Mutations of a minibinder against a Simkania DUF6314 protein

The target is a DUF6314 domain-containing protein from Simkania, possibly a single domain of it.

Target sequence: MKQQELAGQWTLSRKVFDRERKLVGGMWGTVMFEEIDENQLLYQETVWNISGESTRFLARQTYLYLFNEEGIEIHRHGKKQDVPFLTLPYGKKVVDGHYSCKPDLYALRWVWVNAHLFYTRFSVKGIRKDHTLETLFRR

Starting minibinder sequence: MLTAEDVVEVAAEVLGAKASEIEVQKIEGYDDDDEDDEELAFRPLFAVKYGDLYILVSEVGNVLAVSDPKLEKYAPEITKKLRRIAGLE

Folding the sequences together gives this model.
Amino acid sequence: MKQQELAGQWTLSRKVFDRERKLVGGMWGTVMFEEIDENQLLYQETVWNISGESTRFLARQTYLYLFNEEGIEIHRHGKKQDVPFLTLPYGKKVVDGHYSCKPDLYALRWVWVNAHLFYTRFSVKGIRKDHTLETLFRR
Amino acid sequence: MLTAEDVVEVAAEVLGAKASEIEVQKIEGYDDDDEDDEELAFRPLFAVKYGDLYILVSEVGNVLAVSDPKLEKYAPEITKKLRRIAGLE
């Protein structure tokens, strides 16, 4: 995938599963990949809960996408970190990774389907955390 | 084993659409390394497109995600029919 294929606005649908793989939540949101440099995109996510007829704001999240010669580095908190959260090699449509932020361990999957659709699965396991987020991004 | 044609047929039936209105893309790029059987149930393999709406389906017929909340009500029936074709029901 290329920088211009990601740049711009996406909608997201996300499901939350507990340690027993039971669906315990759902959310809807938007993502903006803002071009901040010729080789950088700022990922800006806003999500809300869909509960009956009401909508409740839940969270904002930012990542920094750095486009290097070898691939895309994804960094947490919208800024470059010592260790990327995930690295996406160019030419791969499915990428699995692991990230450690003690005491939490993350298992990550990134799936590029086409220019209008990609999917992520983020699983975290820690002392008091054991859940999976499955997110479908569409434009 | 599910085929893209199986997925088109079931999606069209459950959504009340013509088969010609359903497009299915098989997701490529998985490594040959085994995921266990349980992981395959949650691995997306088919992307179903109906107009501007999308449904993501696993190798065993589970609906894993929908692009619009209004599609949620169809997910159980699609899963049920596809799992039957896959030999799991």

All structures and outcomes described here are computed predictions, and none comes from an experiment.

With glutamate in place of the binder's Asp68, predicted affinity falls sharply from that of the starting design, the current lead. The aspartate lies in a loop and only grazes the target's Trp28, and the mutant has no reliably modelled binding position. So faint a contact does not explain the loss, though the shorter side chain may help shape the loop.

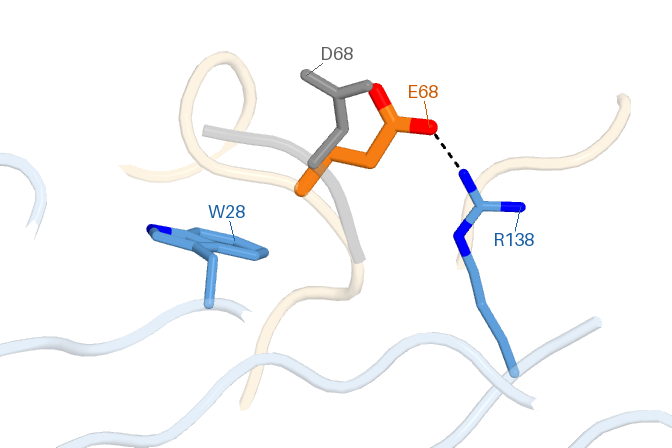
Glutamate in place of binder Asp68 near target Trp28 and Arg138, with the old side chain in gray, the new one in orange and target residues in blue. Only one of the repeated predictions is pictured each time, with dashes for its possible hydrogen bonds; the text goes by what most predictions agree on, which may be fewer bonds.

Valine in place of the binder's Ala4 leaves predicted binding about the same. This position is in the first helix, and neither side chain keeps up a contact with the target, which probably explains why the extra bulk matters so little. The mutation is not kept.

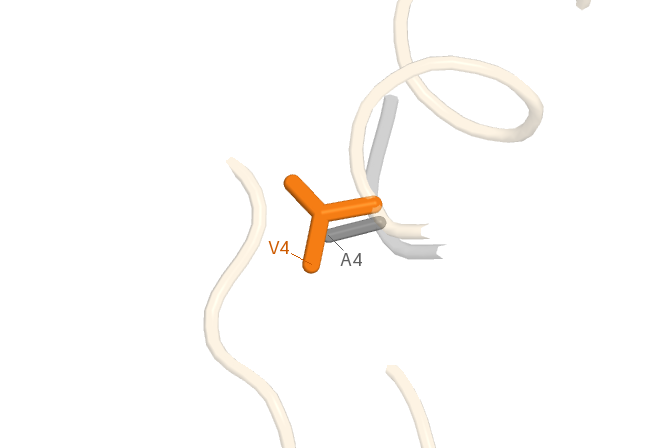
Valine in place of binder Ala4, with no target residue close enough to be drawn.

Lysine in place of the binder's Tyr30 is strongly disfavored by the calculation. From its loop, the tyrosine rests against the target's Val94 and Arg109, whereas the mutant cannot be placed on the target with confidence. An aromatic ring suits both a hydrophobic valine and the flat end of an arginine, and a flexible, positively charged chain is probably a poor substitute.

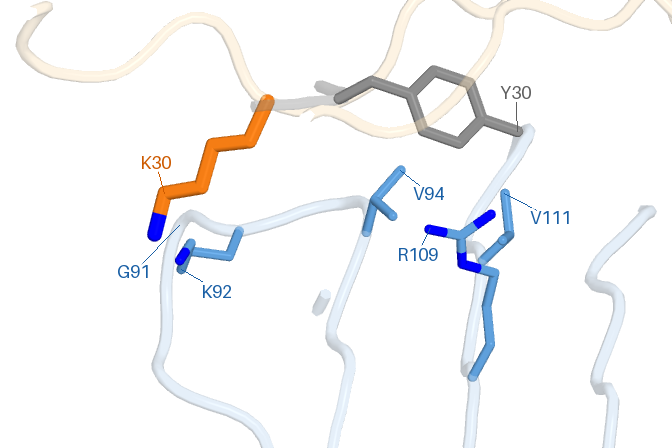
Lysine in place of binder Tyr30, laid onto the earlier design's pose near target Lys92, Val94, Arg109 and Val111.

Threonine in place of the binder's Tyr30 also brings a large predicted loss, and the arrangement of the complex is again uncertain. Threonine retains a hydroxyl group but is likely too short to span the target's Val94 and Arg109. Since it is neutral, added positive charge cannot be the whole story at this position.

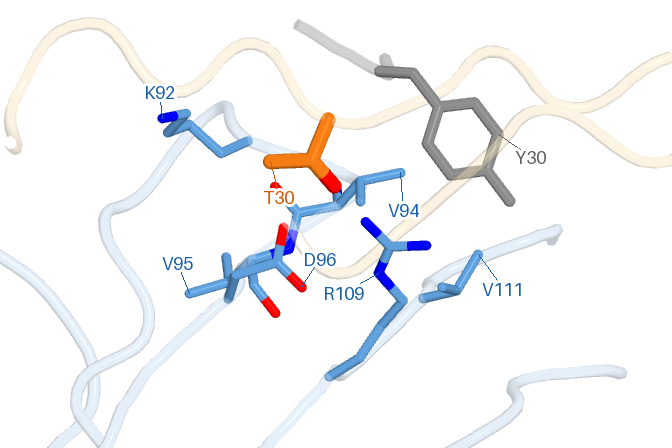
Threonine in place of binder Tyr30, laid onto the earlier design's pose near target Val94, Asp96, Arg109 and Val111.

Alanine in place of the binder's Asp31 is expected to reduce affinity greatly. This loop aspartate has no lasting contact with the target, yet without it no dependable binding geometry emerges. The contacts offer no explanation. One possibility is that the aspartate helps organize the loop that presents the neighboring Tyr30.

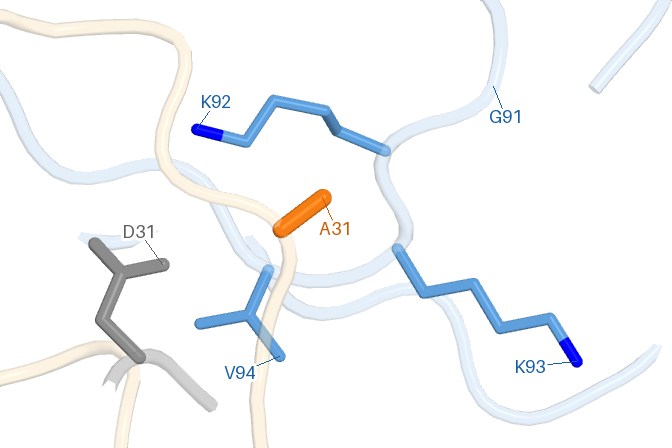
Alanine in place of binder Asp31, laid onto the earlier design's pose near target Gly91, Lys92, Lys93 and Val94.

With histidine in place of the binder's Pro44, predicted binding is much weaker. The proline sits in a loop and lies against the target's Tyr119, while the mutant's placement is unresolved. Proline both stiffens a backbone and offers a compact nonpolar surface to an aromatic ring, and the larger, polar histidine may give up both advantages.

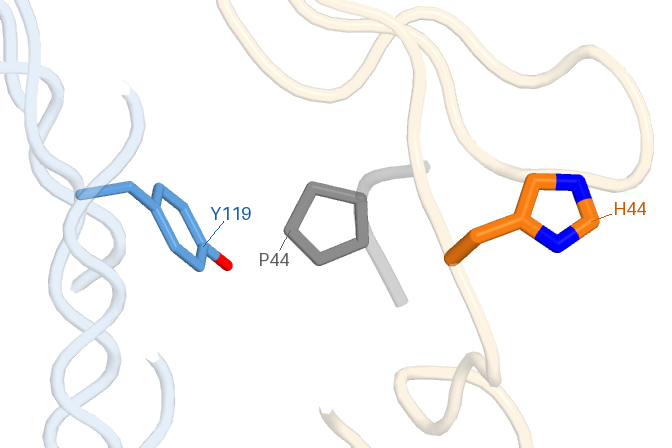
Histidine in place of binder Pro44, laid onto the earlier design's pose beside target Tyr119.

For glutamate in place of the binder's Tyr30, predicted affinity falls steeply. An acid might in principle pair with the target's Arg109, but the calculation finds no convincing complex to replace the one in which tyrosine touches that residue and Val94. With positive, neutral and negative replacements all disfavored, the missing ring is the likeliest common cause.

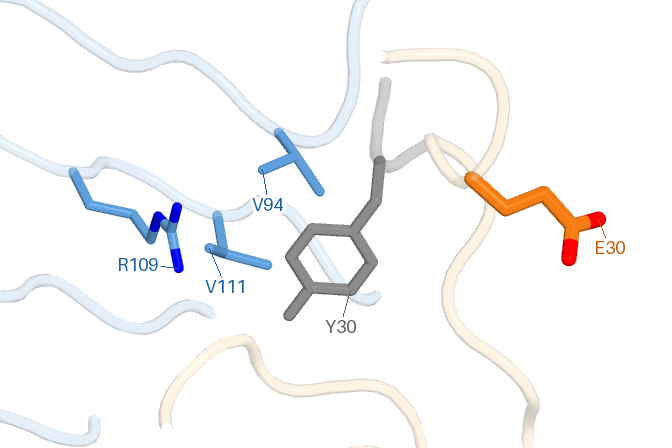
Glutamate in place of binder Tyr30, with target Val94, Arg109 and Val111.

Alanine in place of the binder's Gly29 produces a large predicted loss. The glycine only brushes the target's Val94, and the mutant does not settle into a trustworthy position. Glycine permits backbone angles that other residues resist, so even one methyl group could distort this loop just ahead of Tyr30.

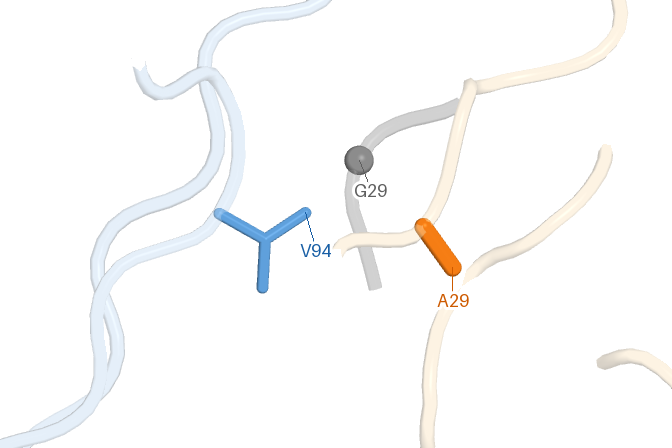
Alanine in place of binder Gly29, beside target Val94.

The calculation heavily disfavors leucine in place of the binder's Ala47. The alanine, on the second strand, makes only glancing contact with the target's Val113 and Leu117. Those hydrophobic neighbors might seem to welcome a leucine, but the mutant's fit to the target cannot be established, and there may be too little room for it.

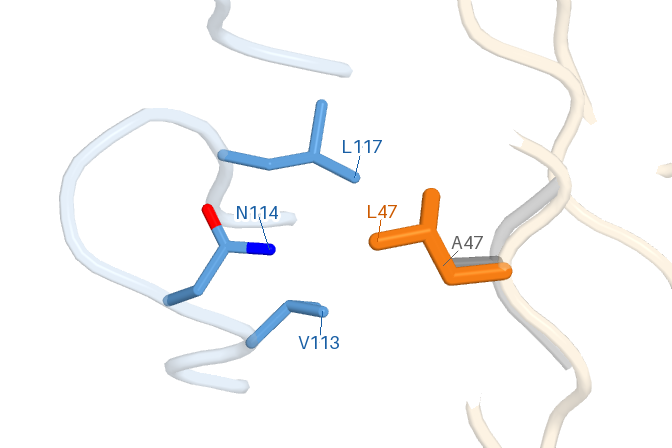
Leucine in place of binder Ala47, laid onto the earlier design's pose near target Val113, Asn114 and Leu117.

Phenylalanine in place of the binder's Leu56 makes predicted binding far weaker. The leucine, on the third strand, meets the target's Tyr119. The phenylalanine reaches Val113, Leu117 and Leu136 as well, and the binder's Ile27 picks up the target's Val111. These added contacts do not account for the loss. The rigid ring may fit only at some cost to the surrounding structure.

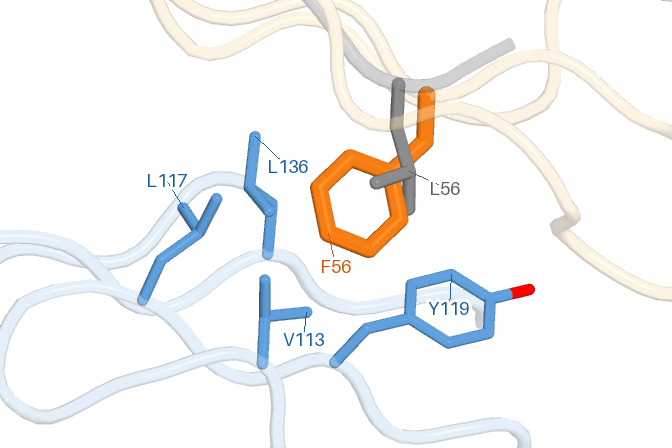
Phenylalanine in place of binder Leu56, with target Val113, Leu117, Tyr119 and Leu136.

Arginine in place of the binder's Ser67 is expected to reduce affinity by a wide margin. The small loop serine tucks against the target's Arg138, and the mutant lacks a credible bound arrangement. A long, positive side chain could be both crowded and repelled on this part of the target, which also carries Lys15.

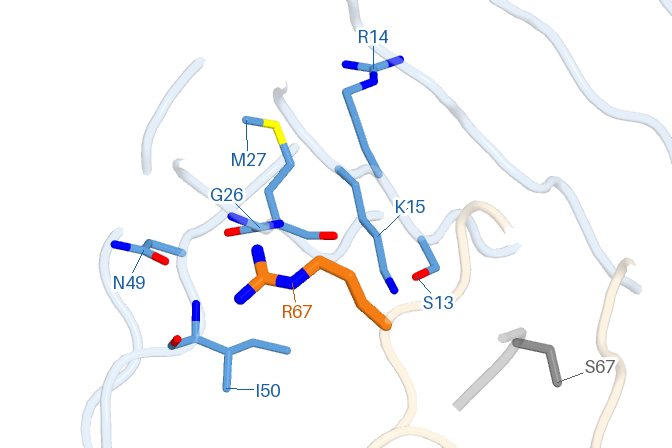
Arginine in place of binder Ser67, laid onto the earlier design's pose near target Ser13, Arg14, Lys15 and Met27.

With leucine in place of the binder's Ile27, predicted affinity drops a long way. Both side chains reach from the loop to the target's Val113, so the contacts alone do not explain the difference. Isoleucine branches closer to the backbone than leucine does, which may matter for the local fit or the conformation of the loop.

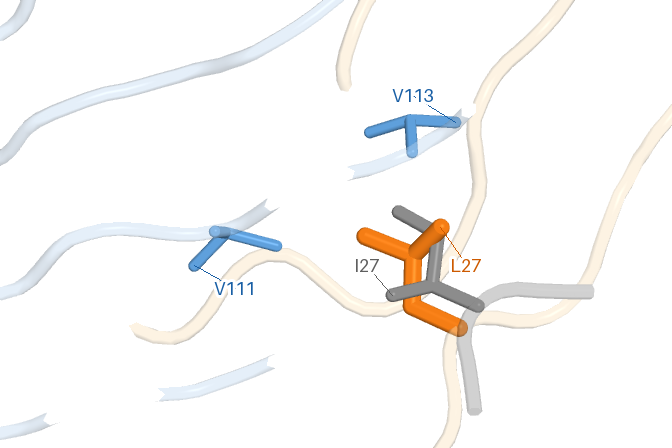
Leucine in place of binder Ile27, with target Val111 and Val113.

Valine in place of the binder's Leu64 gives a clear predicted gain. On the fourth strand, the leucine only skims the target's Lys15 and Glu134. The valine instead lies against the target's Tyr119, and the binder's Leu56 gains a contact with the target's Leu136. Valine is compact and well suited to strands, and it may let the hydrophobic surfaces sit together more closely. This mutant becomes the current lead, and the mutations that follow are made on top of Val64.

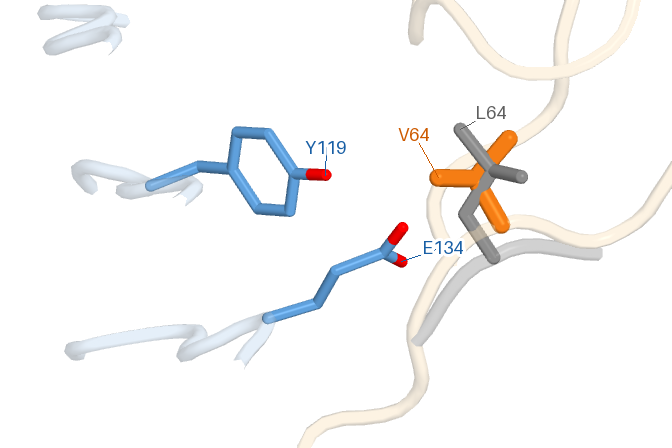
Valine in place of binder Leu64, with target Tyr119 and Glu134.

Glutamate in place of the binder's Gln25 has essentially no effect on predicted affinity. The glutamine, on the first strand, hydrogen bonds to the target's Asn114 and to the backbone of Val113. Glutamate keeps only the bond to Asn114, which suggests that the backbone bond is dispensable or that its loss is offset. The current lead retains glutamine.

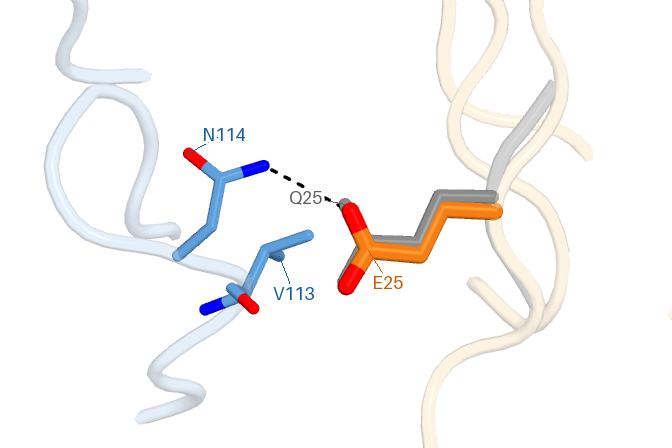
Glutamate in place of binder Gln25, with target Val113 and Asn114.

Alanine in place of the binder's Tyr30 is predicted to bind much more weakly than the current lead. The alanine scarcely reaches the target's Val94 and loses Arg109 altogether. Elsewhere, the binder's Ile27 meets the target's Val111 and its Arg43 meets the target's Arg109, while its Glu35 comes near the target's similarly charged Asp96. These shifts apparently cannot make up for the ring, in keeping with the other replacements at this position.

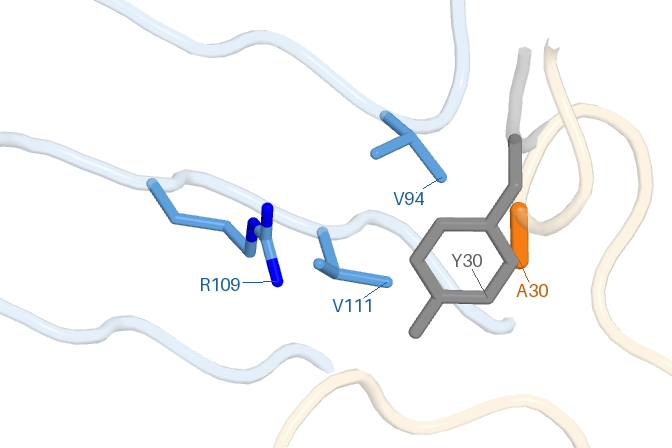
Alanine in place of binder Tyr30, with target Val94, Arg109 and Val111.

With glutamine in place of the binder's Glu35, predicted binding is about unchanged. This loop glutamate forms a salt bridge with the target's Arg109 in the starting design, but it has no persistent contact in the current lead, and neither does the glutamine. Removing its charge therefore seems to cost little. The mutation is not carried forward.

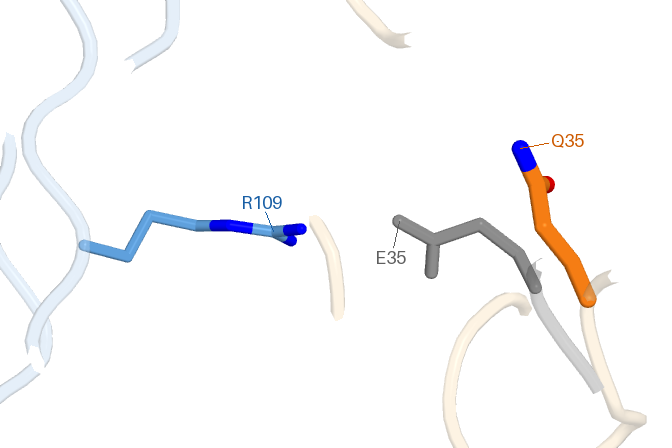
Glutamine in place of binder Glu35, with target Arg109.

Methionine in place of the binder's Ile27 leads to a large predicted loss. Like leucine, it still touches the target's Val113, so again no missing contact explains the result. Both replacements are hydrophobic and both lack a branch next to the backbone, which suggests that isoleucine's particular shape matters here.

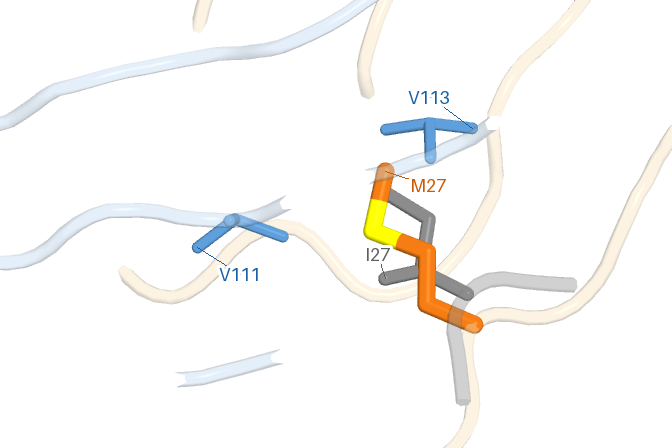
Methionine in place of binder Ile27, with target Val111 and Val113.

Isoleucine in place of the binder's Phe42 is expected to enhance affinity. From the second helix, the phenylalanine leans on the target's Arg21, while the isoleucine touches both Arg21 and Arg121, perhaps fitting better along the nonpolar stretches of their side chains. Meanwhile the binder's Tyr30 loses the target's Arg109 and its Val64 loses the target's Tyr119, so neither contact appears essential. This mutant, carrying Ile42 and Val64, becomes the current lead.

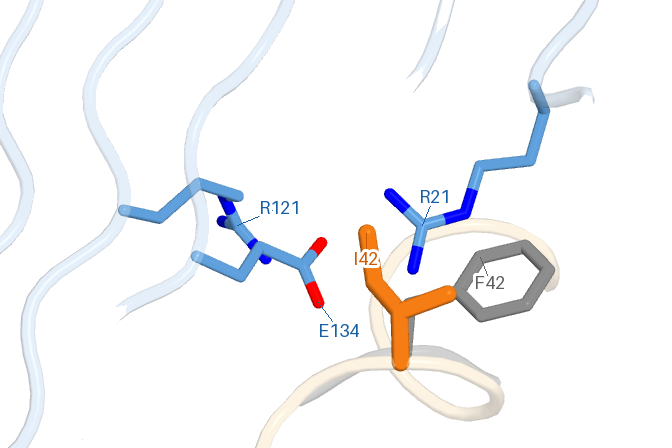
Isoleucine in place of binder Phe42, with target Arg21, Arg121 and Glu134.

Isoleucine in place of the binder's Val66 is neither favored nor disfavored by the calculation. Both residues, on the fourth strand, make a backbone hydrogen bond to the target's Ser13. The isoleucine adds a contact with the target's Trp28, but the salt bridge from the binder's Glu72 to the target's Lys15 disappears, and the two changes may cancel. Valine stays.

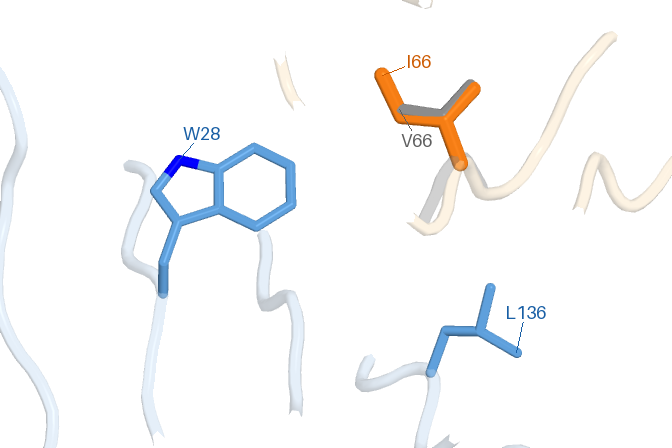
Isoleucine in place of binder Val66, with target Trp28 and Leu136.

The best design overall has valine in place of Leu64 and isoleucine in place of Phe42. Its predicted binding is far stronger than that of the starting design, and its interface is modelled with confidence.

Final sequence: MLTAEDVVEVAAEVLGAKASEIEVQKIEGYDDDDEDDEELAIRPLFAVKYGDLYILVSEVGNVVAVSDPKLEKYAPEITKKLRRIAGLE

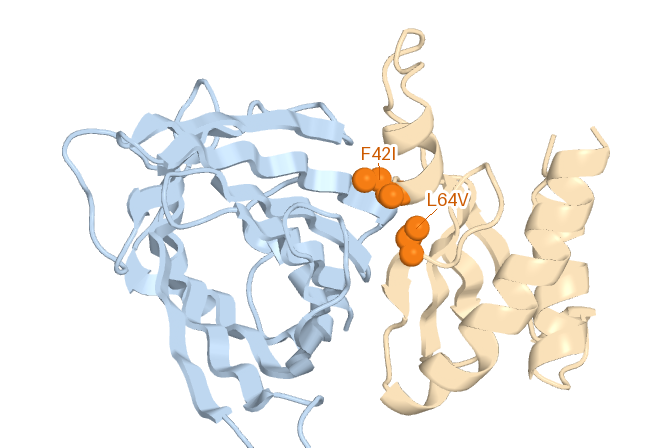
The whole final complex, with the target in pale blue, the binder in pale orange and the side chains that differ from the start as orange spheres.

Against this target, the predictions favor a binder that covers the exposed strands with closely fitted nonpolar side chains. The binder's Pro44, Leu56 and Ala65 meet the target's Tyr119, with the latter two also reaching Leu136, and the binder's Tyr54 lies against the target's Leu117 and Arg138. The calculation prefers isoleucine at binder position 27 against the target's Val113, and tyrosine at 30 against Val94, probably for its ring. It also favors a compact valine at 64 and isoleucine at 42, where the side chain meets the target's Arg21 and Arg121.

Polar contacts complete the modelled interface. The binder's Glu39 pairs with the target's Arg109 and Arg121, and its Glu72 with Lys15, although neither acid is mutated here. Binder position 25 hydrogen bonds to the target's Asn114 as either glutamine or glutamate, and position 66 makes its backbone bond to Ser13 as either valine or isoleucine. The binder's Arg43 remains close to the target's Arg109, a meeting of like charges whose cost is untested.

The predictions argue against the bulkier residues tried at binder positions 44, 47, 56 and 67, and against trading Ile27 for leucine or methionine. They also favor leaving the binder's Gly29, Asp31 and Asp68 alone, since mutating these loop residues brings large predicted losses even though they have little or no contact with the target.